# Designing a minibinder against a DUF2993 protein

The target is a DUF2993 domain-containing protein from Armatimonadota.

Target sequence: MGLLELARVTTPMGLVVDRIVIDGRELSVESEPLAVASRGPLEAEVVLAPEDVSAFVGAKAPPQVKKIELEFLEGAIRATVTVKVIFDISASATLGLRIAENRLEVYGIDDSQVPAPARPMLHNQLASMNPLFDPSSLPFEVRLTSVAISPEGVRLRGQASLP

Starting binder: GVETLTFTVKGEEVTAEIERDPDDPNRYNVTLRHGDRTKDFVIERDGDTVRVYLPEDAFEEDDRILYAGFLQISLIFLDAILND

Modelled complex:
């Protein structure tokens, strides 16, 4: 209770963040001069919707990719990529998300169903999309602590610090 | 009418001009000013939640004082609501 919500925030990379929620229960406002203070770090949550993540990934796809489909599962994302050569060829991989050096990154959990010659291209594409979210672009400090994947999307948790 | 708040962000003066939507008592139009630069956004009260609607280019703004300013004015609103 007592929440600040930033809605539908577009990052510099083009990812739409559905909401950033900051718990304001530890805040105080001082007068003369007017200022905001907190007794400690504020709990924060970042929510990414499946359709917004899918749009972002699709926009980053190279020209030979005809279609990318993402299925959000408990703990993972299944990606199915269709590439157009003479006819359509599809392959699927299971992807995970992690926090590395305070940034959200995508990585491959299971690429065994990807043809071996195509696996380096998959890993290069994942590397080119990272970081998916970098909180250093925000006007306040955020330390990410966890990430969770579910059918409803991606939920990041962390702590915000006022300047 | 339009209410005006002046406050300091990282030692720089920021002015907020706040106008309540005449048709929605929970909705406020805010213009932040720092020097010659302005940013407009909307604050909406939803119970104990303050929801802020930023322009699409909010994080592309070079003036970090305005970025910090929108956060501060939004938190001031939140505190006012919680103490109401």
């Amino acid at each position: 209770m007592g929440l600040l919500e930033l809605a539908r925030v577009t990052t510099p990379m083009g990812l739409v963040v559905d909401r950033i929620v900051i718990d304001g229960r530890e805040l105080s406002v001082e007068s003369e001069p007017l200022a905001v203070a907190s007794r400690g770090p504020l709990e924060a949550e970042v929510v990414l919707a499946p359709e917004d993540v899918s749009a972002f990934v699709g926009a980053k796809a190279p020209p030979q990719v005809k279609k990318i489909e993402l299925e959000f599962l408990e703990g993972a994302i299944r990606a199915t990529v269709t590439v157009k050569v003479i006819f359509d060829i599809s392959a699927s991989a299971t992807l995970g998300l992690r926090i590395a050096e305070n940034r959200l990154e995508v990585y491959g959990i299971d690429d065994s169903q990807v043809p071996a010659p195509a696996r380096p291209m998959l890993h290069n594409q994942l590397a080119s999309m990272n970081p998916l979210f970098d909180p250093s672009s925000l006007p306040f400090e955020v330390r990410l602590t966890s990430v969770a994947i579910s059918p409803e999307g991606v939920r990041l948790r962390g702590q915000a610090s006022l300047p | 009418g339009v209410e005006t708040l002046t406050f300091t962000v990282k030692g720089e003066e920021v002015t907020a001009e706040i106008e309540r939507d005449p048709d929605d008592p929970n909705r406020y139009n805010v213009t932040l000013r720092h020097g010659d630069r302005t940013k407009d956004f909307v604050i909406e009260r939803d119970g104990d939640t303050v929801r802020v609607y930023l322009p699409e280019d909010a994080f592309e703004e070079d003036d970090r004082i305005l970025y910090a300013g929108f956060l501060q004015i939004s938190l001031i609103f939140l505190d006012a609501i919680l103490n109401d």

All structures and binding effects here are computed predictions, not measurements.

## Candidate 1

Problem: What happens when the binder has phenylalanine in place of Thr8, glutamate in place of Ser74 and arginine in place of Leu82?

Solution: Predicted affinity is lower, so the starting design remains the current lead. There, Thr8 grazes target Leu34, while helix residues Ser74 and Leu82 rest against target Leu4 and Gly2, respectively. The mutant cannot be placed reliably on the target. A charge beside nonpolar target Leu4 may be costly, but no mutation is tested alone.

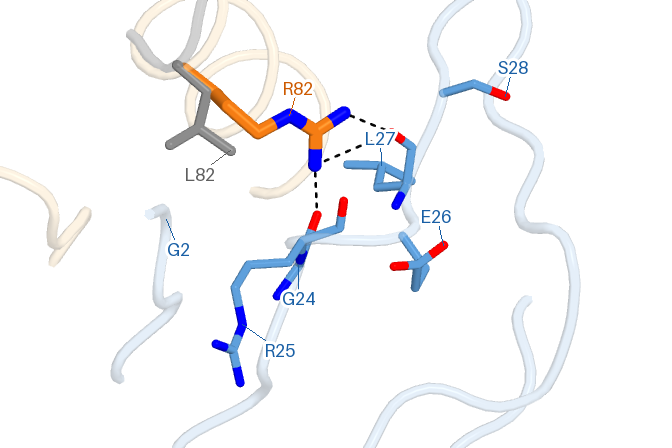
Arginine (orange) in place of binder Leu82 (gray), with target residues including Gly2, Gly24 and Leu27 in blue. In every panel, a dashed line is a polar contact in that particular model; a bond that most other predictions lack is treated as absent in the text.

## Candidate 2

Problem: What about asparagine in place of Asp48, tryptophan in place of Phe70 and histidine in place of Leu78?

Solution: These mutations are expected to hurt greatly and are dropped. In the lead, Asp48 forms a backbone hydrogen bond with target Leu3, Phe70 touches target Leu6 and Pro139, and Leu78 meets target Gly2 and Leu3. The new contacts are too uncertain to describe. Extra bulk at 70 or polarity at 78 could disrupt this largely nonpolar fit.

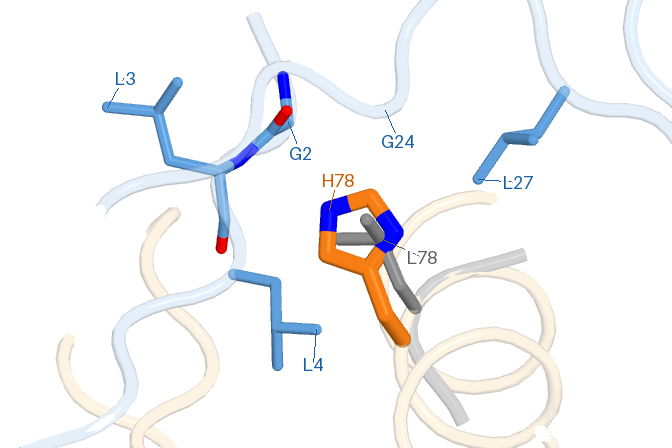
Histidine in place of binder Leu78, with target Gly2, Leu3, Leu4, Gly24 and Leu27.

## Candidate 3

Problem: How does the binder fare with asparagine in place of Asp48, phenylalanine in place of Leu71 and glutamine in place of Leu82?

Solution: Predicted affinity is higher, and all three mutations enter the current lead. Asn48 keeps the backbone bond to target Leu3. Where Leu71 touches only target Phe140, the larger Phe71 also reaches target Leu4, Pro139, Leu162 and Pro163. Gln82 retains leucine's contact with target Gly2, and its amide hydrogen-bonds to the backbone of target Gly2 and Gly24. Both fuller packing and the new polar anchor may contribute.

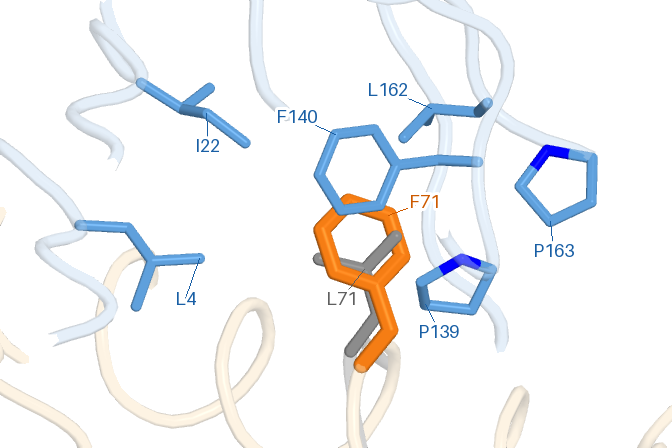
Phenylalanine in place of binder Leu71, with target Leu4, Ile22, Pro139, Phe140, Leu162 and Pro163.

## Candidate 4

Problem: What follows from isoleucine in place of Tyr67 and leucine in place of Gln82?

Solution: The pair is expected to hurt, and the lead stands. Tyr67 lies against target Leu138 and Pro139, whereas Ile67 reaches only the proline. Leu82 still touches target Gly2, but its hydrocarbon side chain cannot make glutamine's hydrogen bonds. These losses may outweigh new bonds from binder Lys10 and Arg64 to the target backbone.

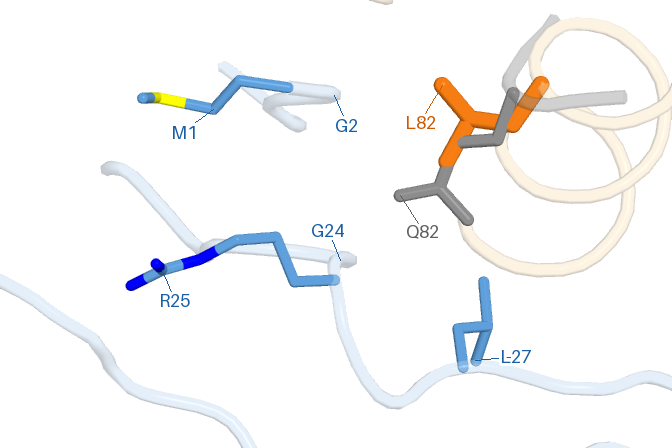
Leucine in place of binder Gln82, with target Met1, Gly2, Gly24, Arg25 and Leu27.

## Candidate 5

Problem: Suppose the binder helix carries tyrosine in place of Phe71, valine in place of Ile76 and lysine in place of Leu78. What changes?

Solution: Predicted affinity is far lower, and none is kept. In the lead, Phe71 sits by target Leu4 and Phe140, Ile76 against target Val29, Leu34 and Val36, and Leu78 against target Gly2 through Leu4 and Leu27. No dependable arrangement emerges for the mutant. An added hydroxyl, a shorter side chain and a charge could each disturb this hydrophobic face.

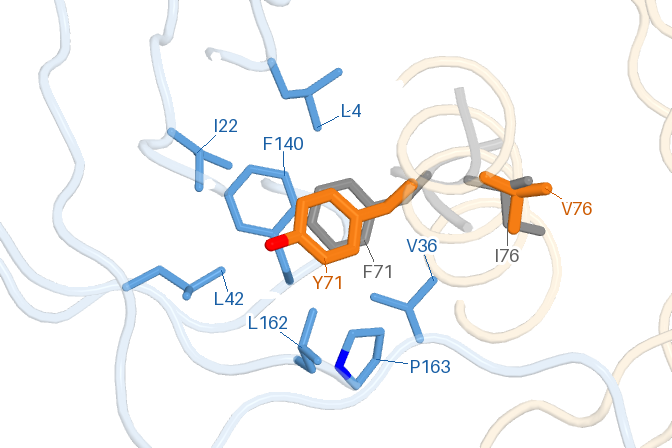
Tyrosine in place of binder Phe71 and valine in place of Ile76, with target residues including Leu4, Val36 and Phe140.

## Candidate 6

Problem: What is the effect of glycine in place of Thr49, phenylalanine in place of Tyr53 and arginine in place of Leu75?

Solution: The combination is expected to hurt badly and is set aside. Thr49 normally contacts target Leu3, Tyr53 only brushes target Ala7, and Leu75 nestles among target Leu4, Leu27 and Val36. The mutant's placement is uncertain. Burying arginine among those nonpolar residues is a plausible cause, although glycine could also loosen the binder strand.

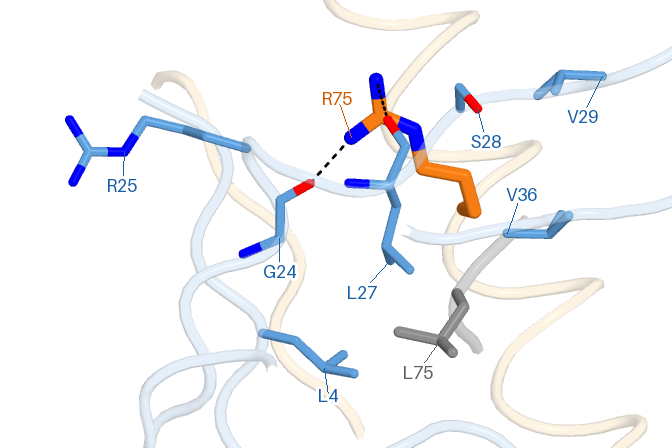
Arginine in place of binder Leu75, with target residues including Leu4, Leu27 and Val36.

## Candidate 7

Problem: Where do lysine in place of Glu61 and leucine in place of Phe71 leave the design?

Solution: They leave it with lower predicted affinity, so the lead is unchanged. Neither residue at loop position 61 contacts the target steadily. Leu71 keeps target Phe140 but gives up the ring's other partners, and binder Phe59 shifts from target Thr10, Thr11 and Pro12 toward Pro139. This supports phenylalanine at 71, though the charge reversal at 61 could matter too.

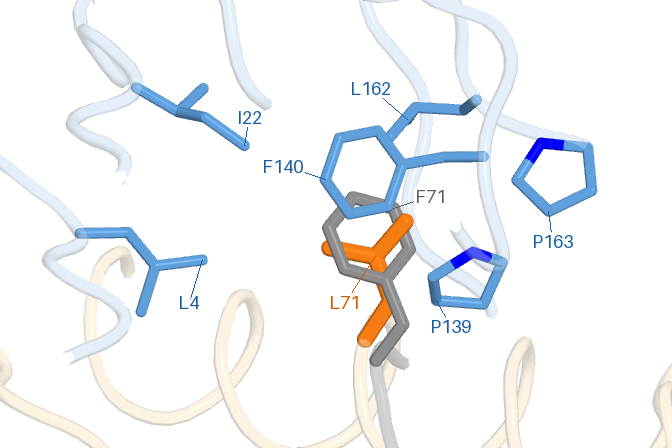
Leucine in place of binder Phe71, with target residues including Leu4, Pro139 and Phe140.

## Candidate 8

Problem: What comes of arginine in place of Tyr53 and threonine in place of Ala68?

Solution: Together they are expected to help, and both join the current lead. Arg53, like the tyrosine, hardly reaches target Ala7. Thr68 settles against target Pro139, which the smaller alanine only skims. Binder Arg64 gains a hydrogen bond to the backbone of target Ser137, Gln72 meets target Val36, and Phe71 trades target Leu162 for Leu6. A better seated helix may explain the gain, but neither mutation can be credited alone.

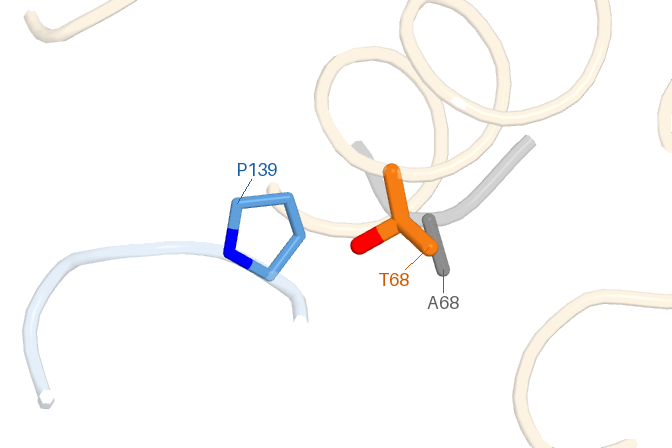
Threonine in place of binder Ala68, with target Pro139.

## Candidate 9

Problem: How does the design respond to lysine in place of Tyr67 and histidine in place of Asp79?

Solution: Its predicted affinity is lower, and neither mutation is retained. Lys67 keeps tyrosine's contact with target Pro139 and bonds to the backbone of target Ser137. Meanwhile, binder Arg64 loses its bond to that serine and Thr68 leaves the proline. His79 touches target Leu27, Ser28 and Val29, just as aspartate does. The new hydrogen bond seems merely to replace an old one.

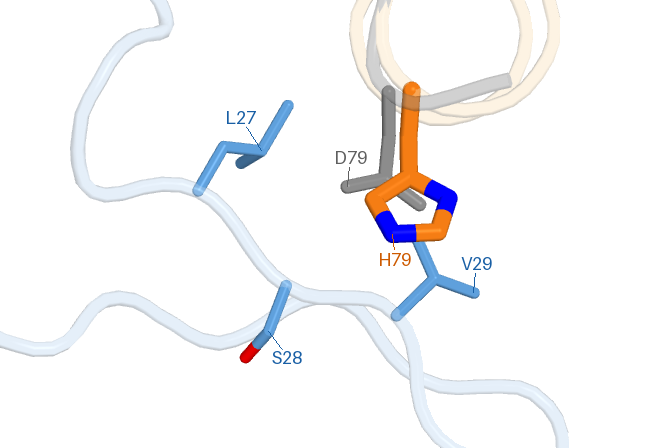
Histidine in place of binder Asp79, with target Leu27, Ser28 and Val29.

## Candidate 10

Problem: What if lysine in place of Tyr67 comes with leucine in place of Phe59?

Solution: Predicted affinity is about the same, and the lead stays. Phe59 lies along target Val9 through Pro12, while Leu59 touches target Val9 and Leu138. Lys67 exchanges contact with target Pro139 for a bond to the backbone of target Ser137. Binder Arg64 and Thr68 lose the same contacts as in candidate 9, which suggests that His79 is the liability there, unless Leu59 compensates here.

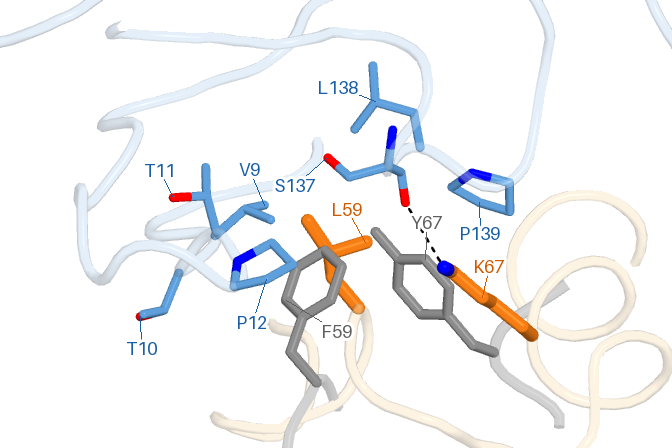
Leucine in place of binder Phe59 and lysine in place of Tyr67, with target Val9 through Pro12 and Ser137 through Pro139.

## Candidate 11

Problem: What results from arginine in place of Lys10 and histidine in place of Asp79?

Solution: This pair is expected to hurt and is not adopted. Position 10 has no stable target contact before or after, and His79 keeps aspartate's neighbours, target Leu27, Ser28 and Val29. Binder Arg64 and Thr68 again lose their hold. Suspicion of histidine grows, although its own contacts do not explain the result.

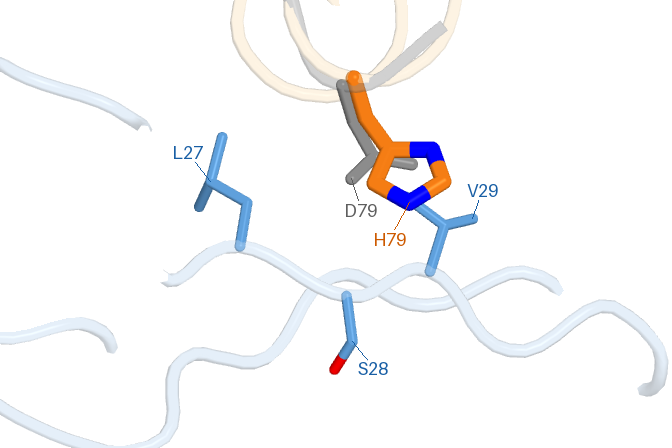
Histidine in place of binder Asp79, alongside target Leu27, Ser28 and Val29.

## Candidate 12

Problem: What do tyrosine in place of Arg51 and arginine in place of Leu75 do?

Solution: They give a much lower predicted affinity, so the lead holds. Arg51 forms a salt bridge with target Glu5, which neutral tyrosine cannot reproduce. Leu75 is surrounded by target Leu4, Leu27, Val36 and Leu162. As in candidate 6, a design with Arg75 yields no trustworthy complex, suggesting that this patch resists a charge. Removing the salt bridge may add to the cost.

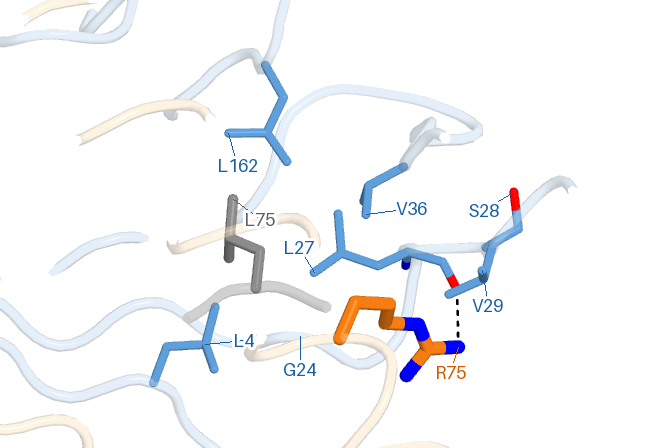
Arginine in place of binder Leu75, with target residues including Leu4, Leu27, Val36 and Leu162.

## Candidate 13

Problem: How about serine in place of Thr68 and tryptophan in place of Ile76?

Solution: The mutations are expected to hurt severely and are discarded. Ser68 preserves the contact with target Pro139. Trp76 keeps target Val29 and Leu34 but loses Val36, which binder Gln72 also leaves. The broad ring probably fits poorly where a compact, branched side chain sits, though serine's share cannot be separated.

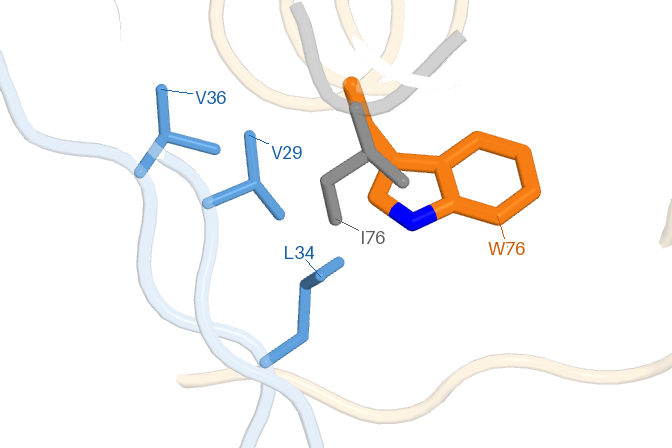
Tryptophan in place of binder Ile76, with target Val29, Leu34 and Val36.

## Candidate 14

Problem: What happens with tryptophan in place of Asn48 and tyrosine in place of Gln82?

Solution: Predicted affinity is far lower, and the lead is retained. Trp48 maintains the bond to target Leu3, which involves only backbone atoms. Tyr82 rests on target Met1, giving up glutamine's hydrogen bonds to target Gly2 and Gly24. Losing that anchor is a likely factor, as in candidate 4, but bulk at 48 may also matter.

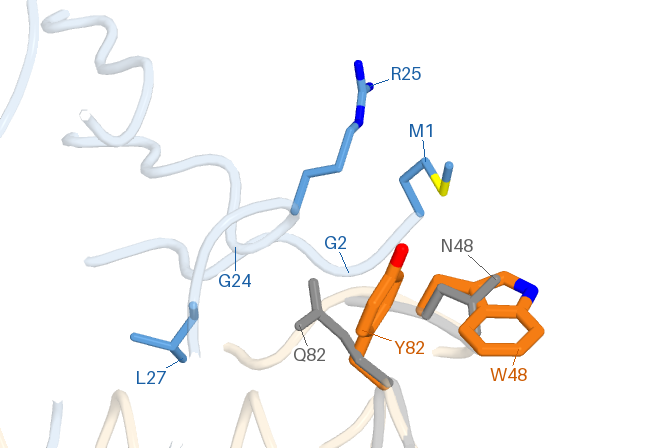
Tyrosine in place of binder Gln82 and tryptophan in place of Asn48, with target residues including Met1, Gly2 and Gly24.

## Candidate 15

Problem: What follows from aspartate in place of Glu60 and asparagine in place of Asp63?

Solution: The pair is expected to help, and both enter the current lead. Neither loop position touches the target steadily, before or after. Elsewhere, binder Val52 gains target Leu4 and binder Leu54 gains target Leu6 and Pro139, while binder Phe59, Arg64 and Thr68 give up some contacts. Shortening one side chain and neutralizing another may reshape the loop, but no direct contact explains the gain.

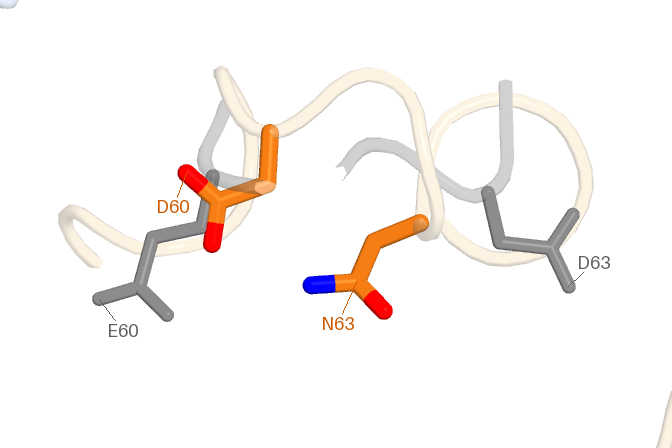
Aspartate in place of binder Glu60 and asparagine in place of Asp63, with the old binder laid onto the new pose and no target residue near enough to draw.

## The resulting design

Candidate 15 is the best overall, with far higher predicted affinity than the start and a confidently modelled interface. It carries the new residues Asn48, Arg53, Asp60, Asn63, Thr68, Phe71 and Gln82.

Final binder: GVETLTFTVKGEEVTAEIERDPDDPNRYNVTLRHGDRTKDFVIERDGNTVRVRLPEDAFDEDNRILYTGFFQISLIFLDAIQND

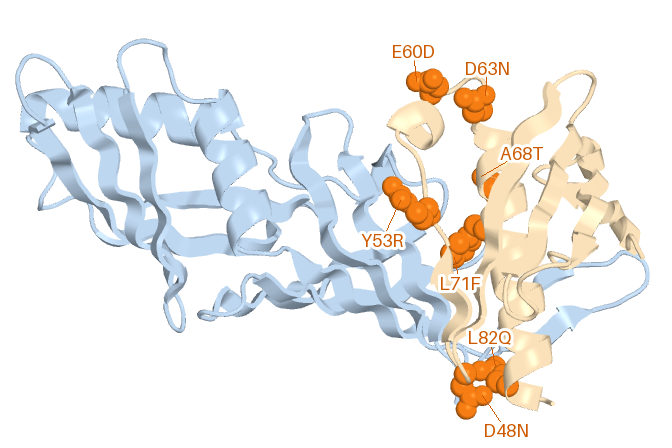
The final complex, with the target pale blue, the binder pale orange and side chains that differ from the start as orange spheres.

## What this target wants

The predictions favor a paired strand beside a hydrophobic helix face. Binder Asn48, Val50 and Val52 form backbone hydrogen bonds along target Leu3, Glu5 and Ala7, and binder Arg51 supplies a positive partner for that glutamate.

On the binder helix, they favor phenylalanine at 71 against target Leu4 and Phe140, and aliphatic side chains at 75, 76 and 78 across target Leu4, Leu27, Val29, Leu34 and Val36. Polar residues flank this core: Gln82 bonds to the backbone of target Gly2 and Gly24, while Arg64 and Thr68 end up bonding to that of target Leu138 and Pro139. Binder positions 59 and 67 appear more tolerant, and loop residues outside the interface can still matter.

Because the mutations come in groups, individual preferences remain inferences. The predictions argue against charges at binder positions 74, 75 and 78, tryptophan at 76, histidine at 78 or 79, and giving up Phe71 or Gln82.